Target: MVTNLSEQTILICSRCCGASEARHLKAALTGHVPSGTKFRAVDCLAGCDFPPVIGLQGAGKASYLFGAISTPQEIAGFAEFSLQYADSKTGWTSSTERPVALQDKTLARLPALFIGR

Starting binder: NKEERNVERALDIILKAFKKSPKRALPIAADFYMDIAEAKDPEKARRRLIEILKENPRLRRRAKKLLKLLKKYGGKEMAKLIKFLESVLKEAEN

Structure prediction before any mutation:
Amino acid sequence: MVTNLSEQTILICSRCCGASEARHLKAALTGHVPSGTKFRAVDCLAGCDFPPVIGLQGAGKASYLFGAISTPQEIAGFAEFSLQYADSKTGWTSSTERPVALQDKTLARLPALFIGR
Amino acid sequence: NKEERNVERALDIILKAFKKSPKRALPIAADFYMDIAEAKDPEKARRRLIEILKENPRLRRRAKKLLKLLKKYGGKEMAKLIKFLESVLKEAEN
């Protein structure tokens, strides 16, 4: 992968799906996301009705949470989205180019707050 | 300023979501908190939010409304955000 070194972070909710599933998701994504992407297991992302919950953040970019990302197709779709996200200066991506497996799985999207520069 | 506008947009998105469905609003509030908690300098991000709330009574009112809604619908999974907002709002009123 030849992109800008990513300063983006993938958040995996470990409470809703358990530590074993969180480790599985990290393992499945490793090597398929932009170089330098950080993984963080977080205690709660408030998406317990839609496990597993995965988040994506980058400095100065819009942030996302997705729910029910469990099948190989959904995991691959999220990995593809993470590449689109890395190429986006603002974090906003085209909804028509977003992987089909992620359609209707967005739990949250918020603008970058820029707090903490 | 841009940071004030983005905080305002985030709060509006969360509060509008609570009007439609409290259950769906909670992940959005969690996203807001994670943007601050996972910042490169979270304490600087917290102080900046306090400054914004001090300077904007309208945003303070919105943050207080969010806090009430989180206490009503959030349960213990939102405890960290609730404590964070209580602390920030207390400082913003001093």

The target was a DUF1636 family protein from Roseobacteraceae, possibly a single domain of it, and the binder was a 94-residue helical miniprotein. The site combined a strand surface bearing target L11, S63 and L65, a loop around target L45, and the tail from target L107 to R117. Binder helix 2 lay across this surface, with helix 1 against the tail. Every structure and binding outcome described here was computed rather than measured. Residues belong to the binder unless labelled as the target's.

The first variant carried E38M, A39S, K44E and L49D. E38 had touched target L11 and formed a salt bridge with target R40, while K44 had met target R117. Predicted affinity was lower. The binder sat differently, with M38 on target W92 and E44 out of contact. Burying a charge at position 49 may have disturbed the fold.

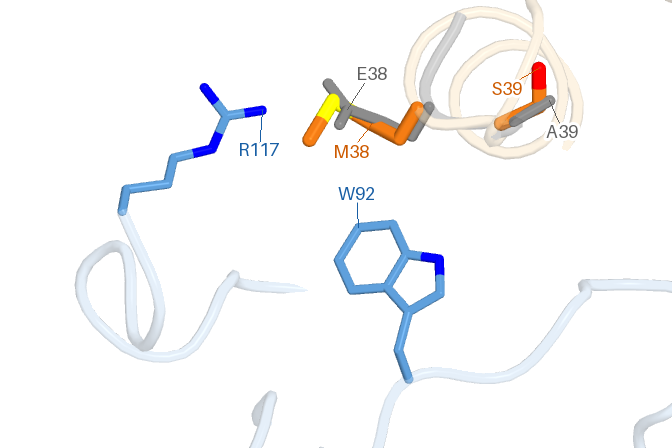
E38M and A39S near target W92 and R117, with the old binder laid onto the new pose (old side chains gray, new orange, target blue). The close-ups each come from a single predicted structure, whose polar contacts are dashed; a bond that most other predictions lack is treated as absent in the text.

P27S, A30G, K44I and K80R followed, again on the starting design. P27 had rested on target A46 and L107, and A30 on target L45. Predicted affinity decreased sharply, and no reliable pose emerged. Serine and glycine offer little nonpolar surface, and glycine can also loosen a helix.

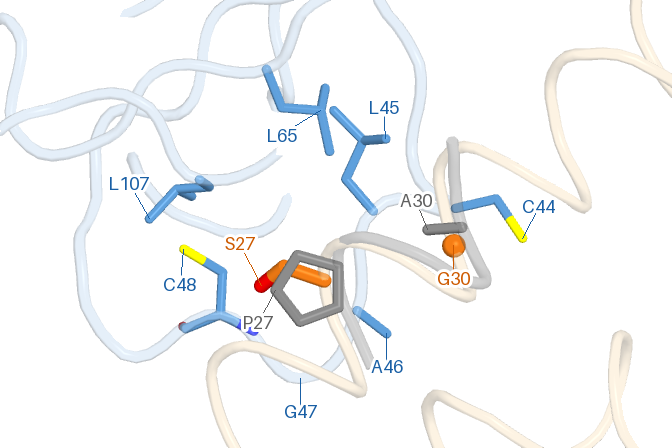
P27S and A30G beside target L45, A46, L65 and L107.

Next came P27E, D31W and A45L. D31 had hydrogen-bonded to target S63 amid target L65, A108 and L110. The set was computed to be highly unfavorable, leaving the binder's placement uncertain. Tryptophan probably could neither fit that enclosed spot nor reproduce the bond.

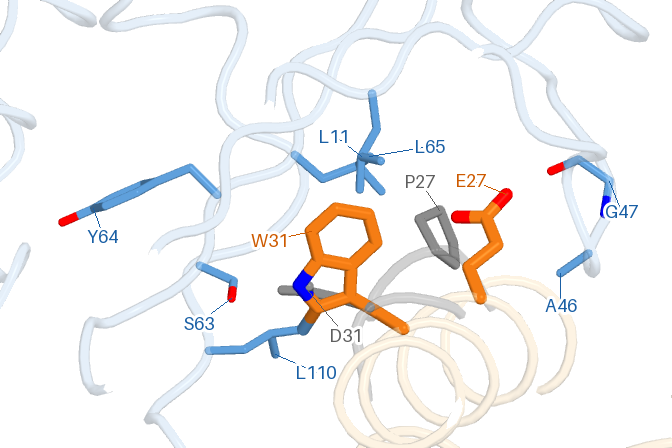
D31W and P27E near target A46, S63, L65 and L110.

N6E, E38L and D41L included a change at N6, which had hydrogen-bonded to the backbone of target A112. Predicted affinity was much lower, without a dependable pose. Glutamate lacks asparagine's amide donor, which may have mattered alongside the removal of E38's salt bridge.

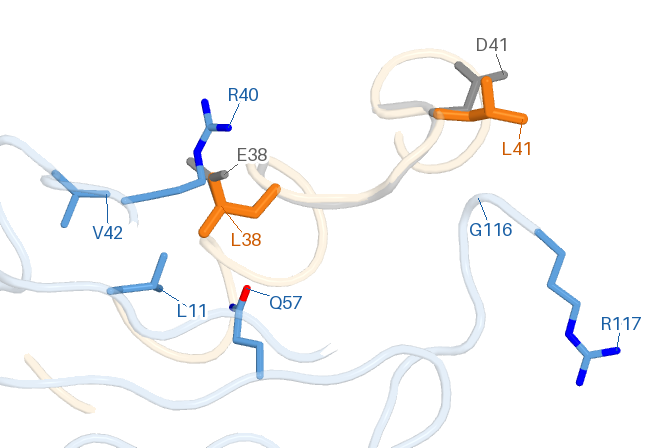
E38L and D41L near target L11, R40 and G116, laid onto the earlier pose.

E3T, N6L, A10D and A45K mainly altered helix 1, where E3 had touched target F114 and A10 had grazed target L110, P111 and L113. They were predicted to be very harmful, and docking was unresolved. Leucine's side chain cannot hydrogen-bond, and aspartate likely suited those greasy neighbors poorly.

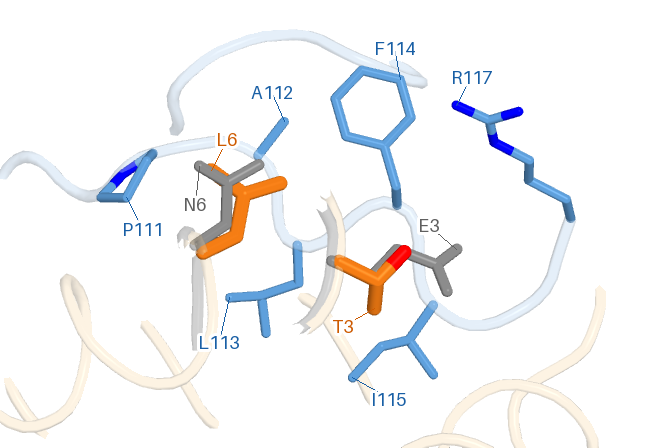
N6L and E3T along target P111 to I115, laid onto the earlier pose.

Another variant combined A10V, F32L and L49R. F32 had leaned on target L113, whereas L49 had no lasting target contact. It was far inferior by the score and had no trustworthy pose. Losing the ring or charging position 49 could have upset the binder's own packing.

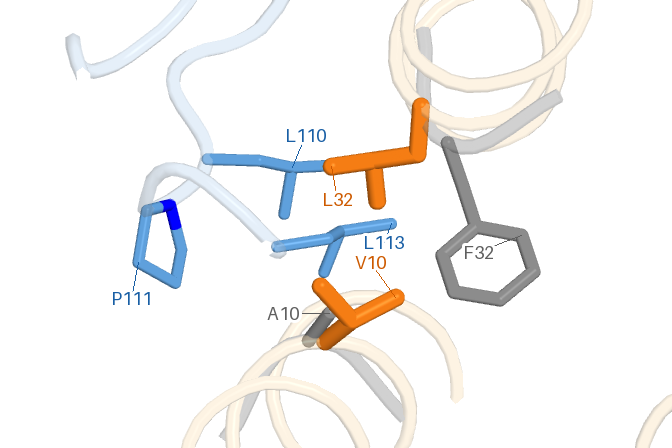
F32L and A10V beside target L110, P111 and L113, laid onto the earlier pose.

A10Q, E38F and K40I replaced the residues that had formed salt bridges with target R40 (E38) and target E7 (K40). Predicted affinity decreased steeply, with no settled binding mode. Polar glutamine facing the target's leucines was one possible cause, though its effect was not isolated.

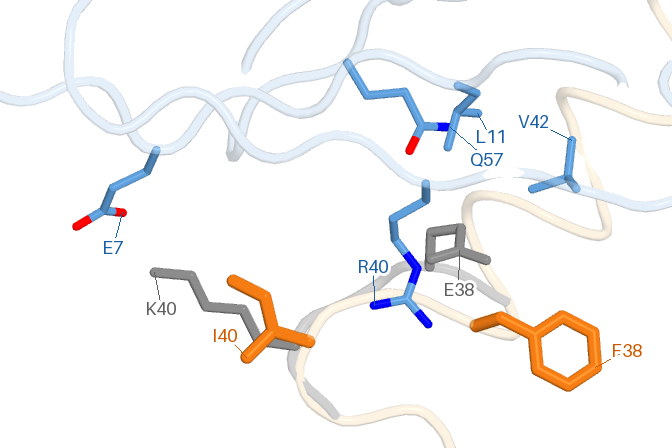
E38F and K40I near target E7, L11 and R40, laid onto the earlier pose.

K23N, D35N, E38M and R48K came next. K23 had paired with target D49, D35 had lain against target L113, and E38 against target L11 and R40. Predicted affinity was much higher, and all four substitutions entered the baseline. N35 hydrogen-bonded to target S63, M38 covered target L11 and R40, and K48 reached target I115. Neutral side chains plausibly suited this largely nonpolar surface, despite two lost salt bridges. E38M had also been in the first variant, so it was no guarantee by itself.

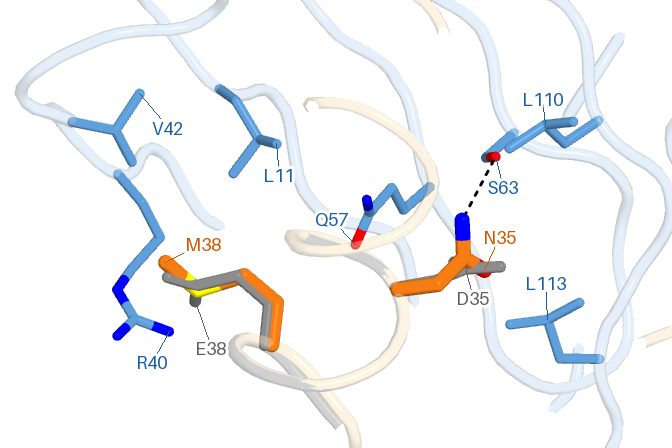
D35N and E38M among target L11, R40, S63 and L113.

On this baseline, R9E, P27L and A45V changed residues touching target P111, target A46 and L107, and target I115, respectively. The result was computed to be strongly unfavorable. L27 met target L65 instead, D31 stopped packing against target S63 and A108, and M34 left target L11. Replacing the compact proline may have displaced helix 2.

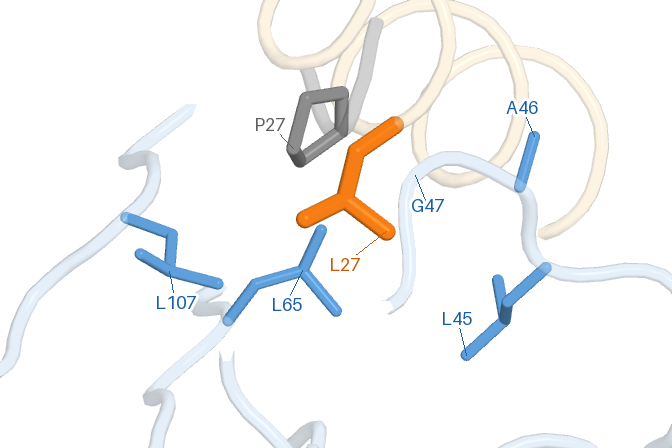
P27L near target A46, L65 and L107.

N23D, A30M, F32M and A45E were then combined. N23 had brushed target D49, while A30, F32 and A45 had met target L45, L113 and I115. Predicted affinity was far lower, and no credible complex formed. Like-charge repulsion at position 23 or crowding at 30 could have contributed.

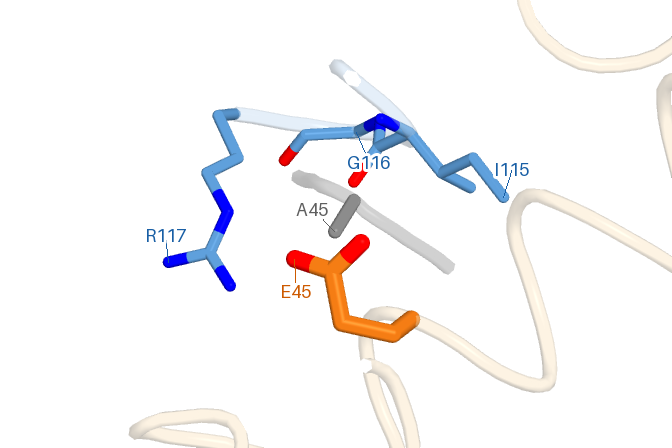
A45E beside target I115, G116 and R117.

A10I, R24N and K48Y replaced light contacts with target L110 and L113 (A10) and L107 (R24), plus K48's contact with target I115. They were predicted to be harmless but offered no clear gain, and were not kept. I10 nestled against target L110, P111 and L113, and Y48 against target F114. Position 10 evidently had room for a larger hydrophobic residue.

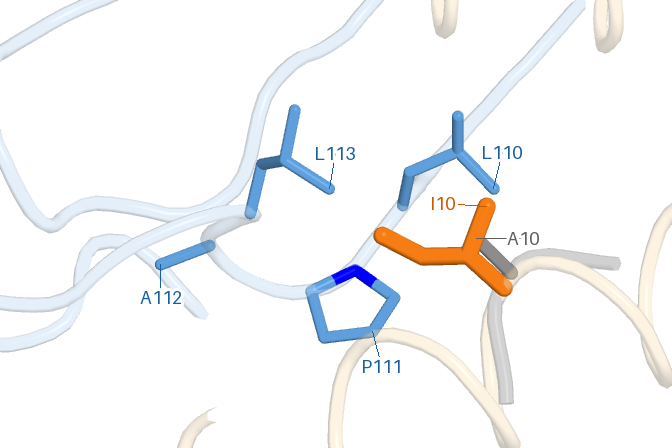
A10I against target L110, P111 and L113.

In R9K, M34L and D41Y, the old residues had touched target P111, target L11 and L45, and the backbone of target G116, respectively. Predicted affinity was essentially unchanged, so the baseline stayed. L34 retained both leucine contacts and gained a backbone hydrogen bond to target Q57, while Y41 disengaged. Leucine appeared to be a fair stand-in for methionine.

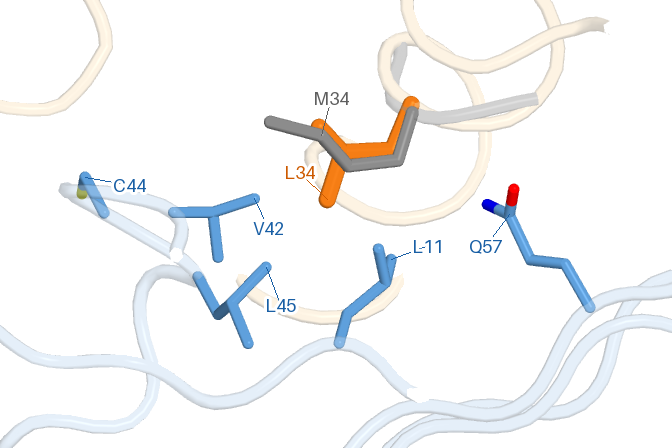
M34L among target L11, L45 and Q57.

R9W, N35Y and M38W put aromatics where the baseline had met target P111, target S63 and L113, and target L11 and R40. The variant was inferior by the score. W9 reached target W92, and Y35 bonded to the backbone of target L113 and F114. However, Y35 lost target S63 and W38 lost target L11, suggesting that the rings fitted the central surface less well.

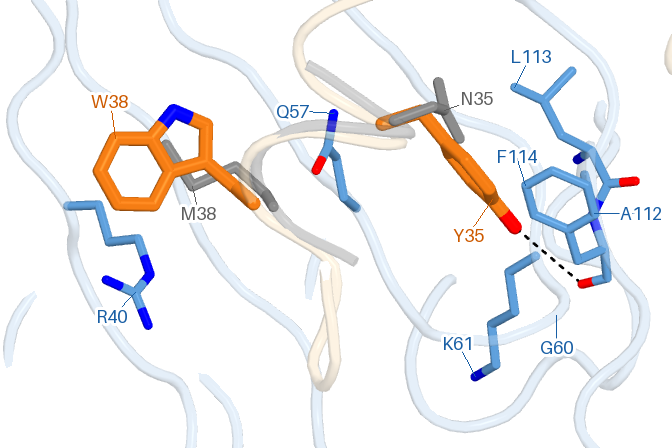
N35Y and M38W near target R40, A112, L113 and F114.

N6Y, E77F and K80F replaced N6's bond to target A112, E77's contact with target C44 and K80's salt bridge with target D43. Predicted affinity decreased greatly, and the pose was indeterminate. This again suggested a need for the small amide at position 6, although the helix 5 changes confounded the comparison.

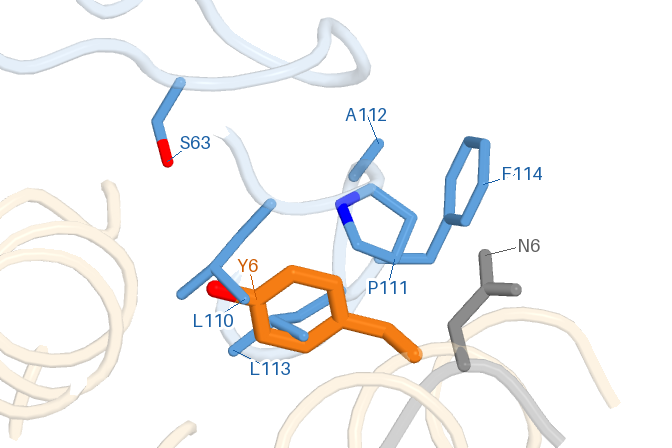
N6Y near target P111, A112 and L113, laid onto the earlier pose.

M34T, A39S and K44L followed. M34 had spanned target L11 and L45, and K44 had bonded to the backbone of target R117. The set was computed to be unfavorable. T34 hydrogen-bonded to target Q57 but reached neither leucine, and S39 and L44 made no lasting contact. The polar bond probably did not repay the lost packing.

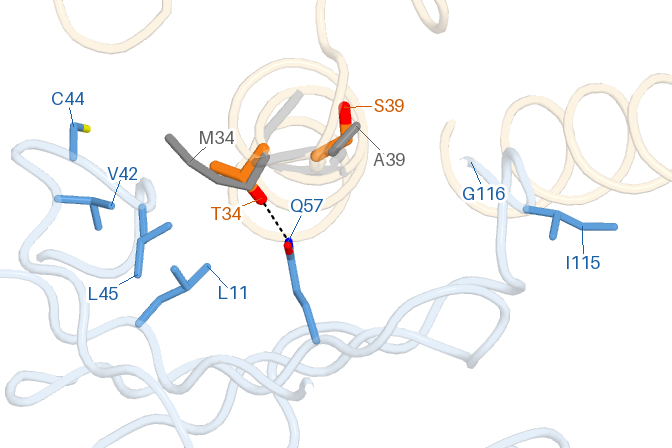
M34T and A39S near target L11, L45, Q57 and I115.

K2R, A10M and F32V changed residues lying by target F114, L110 and L113. Predicted affinity was markedly lower. The binder shifted, with M10 on target L113 and I115 and V32 on target L110, while N6 lost target A112 and P27 lost target A46. The phenylalanine may have helped hold the helices in register.

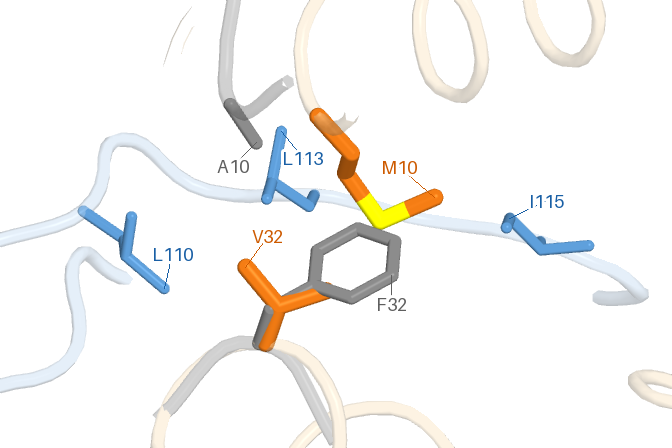
A10M and F32V beside target L110, L113 and I115.

M34I, N35D and A45S revisited the contacts with target L11 and L45, target S63 and L113, and target I115. They were predicted to be harmful. D35 gained a salt bridge with target R117 and a bond to the target L113 backbone, but lost target S63. I34 kept only target L45, suggesting that, like threonine, it branched too close to the backbone to span both leucines.

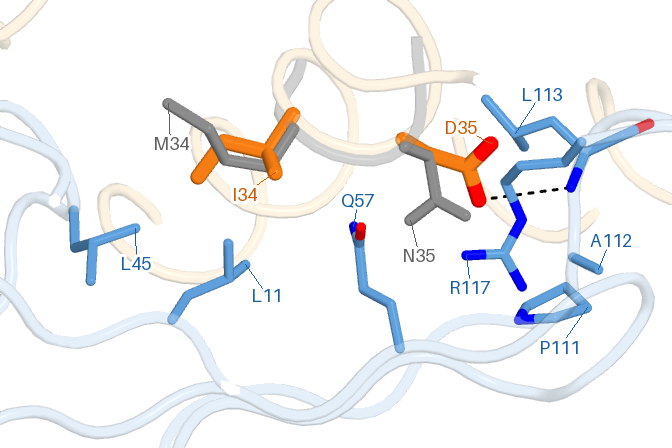
N35D and M34I near target L11, L45, L113 and R117.

E3D, A30P and K44R altered residues touching target F114 and I115, target L45, and target G116 and R117. The variant was much inferior by the score, with no convincing pose. Proline within helix 2 probably distorted it, though the two conservative changes were not tested separately.

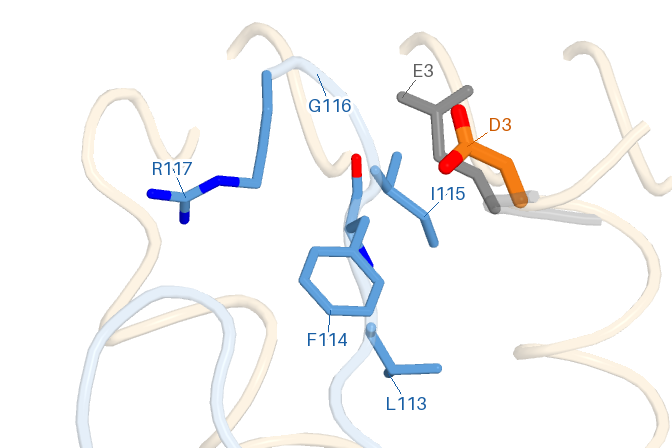
E3D beside target F114, I115 and R117.

K2S, L26H and N35Q were also tried. K2 had touched target F114, L26 had grazed target A46, and N35 had engaged target S63 and L113. Predicted affinity increased, and all three were kept. Q35 retained the bond to target S63 and added bonds to the backbone of target P111 and L113, while S2 and H26 made only glancing contact. Glutamine's extra reach was the likeliest explanation, although it was never tested alone.

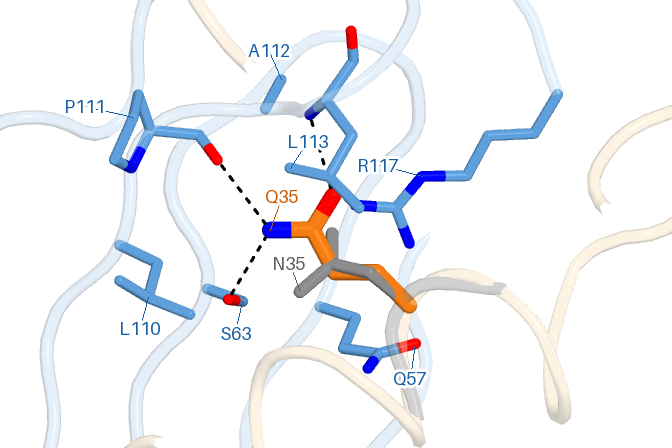
N35Q among target S63, P111, A112 and L113.

This last variant was the best overall, with a confidently modelled interface and much higher predicted affinity than the start. It carried K2S, K23N, L26H, D35Q, E38M and R48K.

Final binder: NSEERNVERALDIILKAFKKSPNRAHPIAADFYMQIAMAKDPEKARRKLIEILKENPRLRRRAKKLLKLLKKYGGKEMAKLIKFLESVLKEAEN

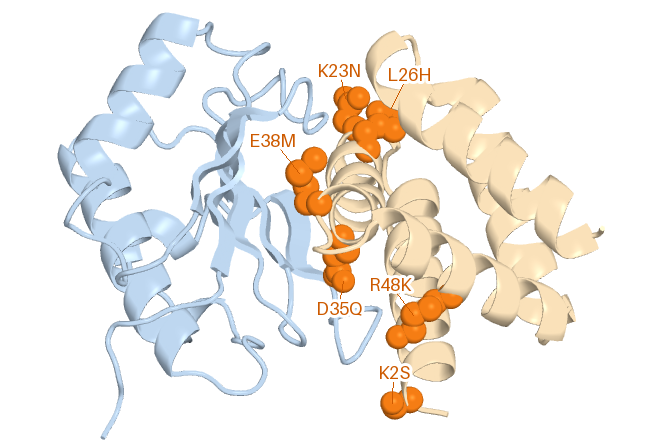
The final complex, with the target pale blue, the binder pale orange and side chains that differ from the start as orange spheres.

Because substitutions always came in groups, preferences at single positions remained inferences. The predictions favored an interface carried by helix 2: compact P27 and A30 against target A46 and L45, D31 bonded to target S63, and F32 on target L113. They favored methionine or leucine at 34 and methionine at 38 over target L11, and a neutral amide at 35, preferably glutamine, linking target S63 to the tail's backbone. On helix 1, they favored N6 for its bond to target A112, with alanine or isoleucine at 10.

The predictions argued against replacing N6, P27, A30, D31 or F32, against threonine or isoleucine at 34, and against aromatics at 35 or 38. Every variant altering K44 or A45 also fared worse. Peripheral salt bridges appeared less valuable than close nonpolar packing and well-placed hydrogen bonds at the center.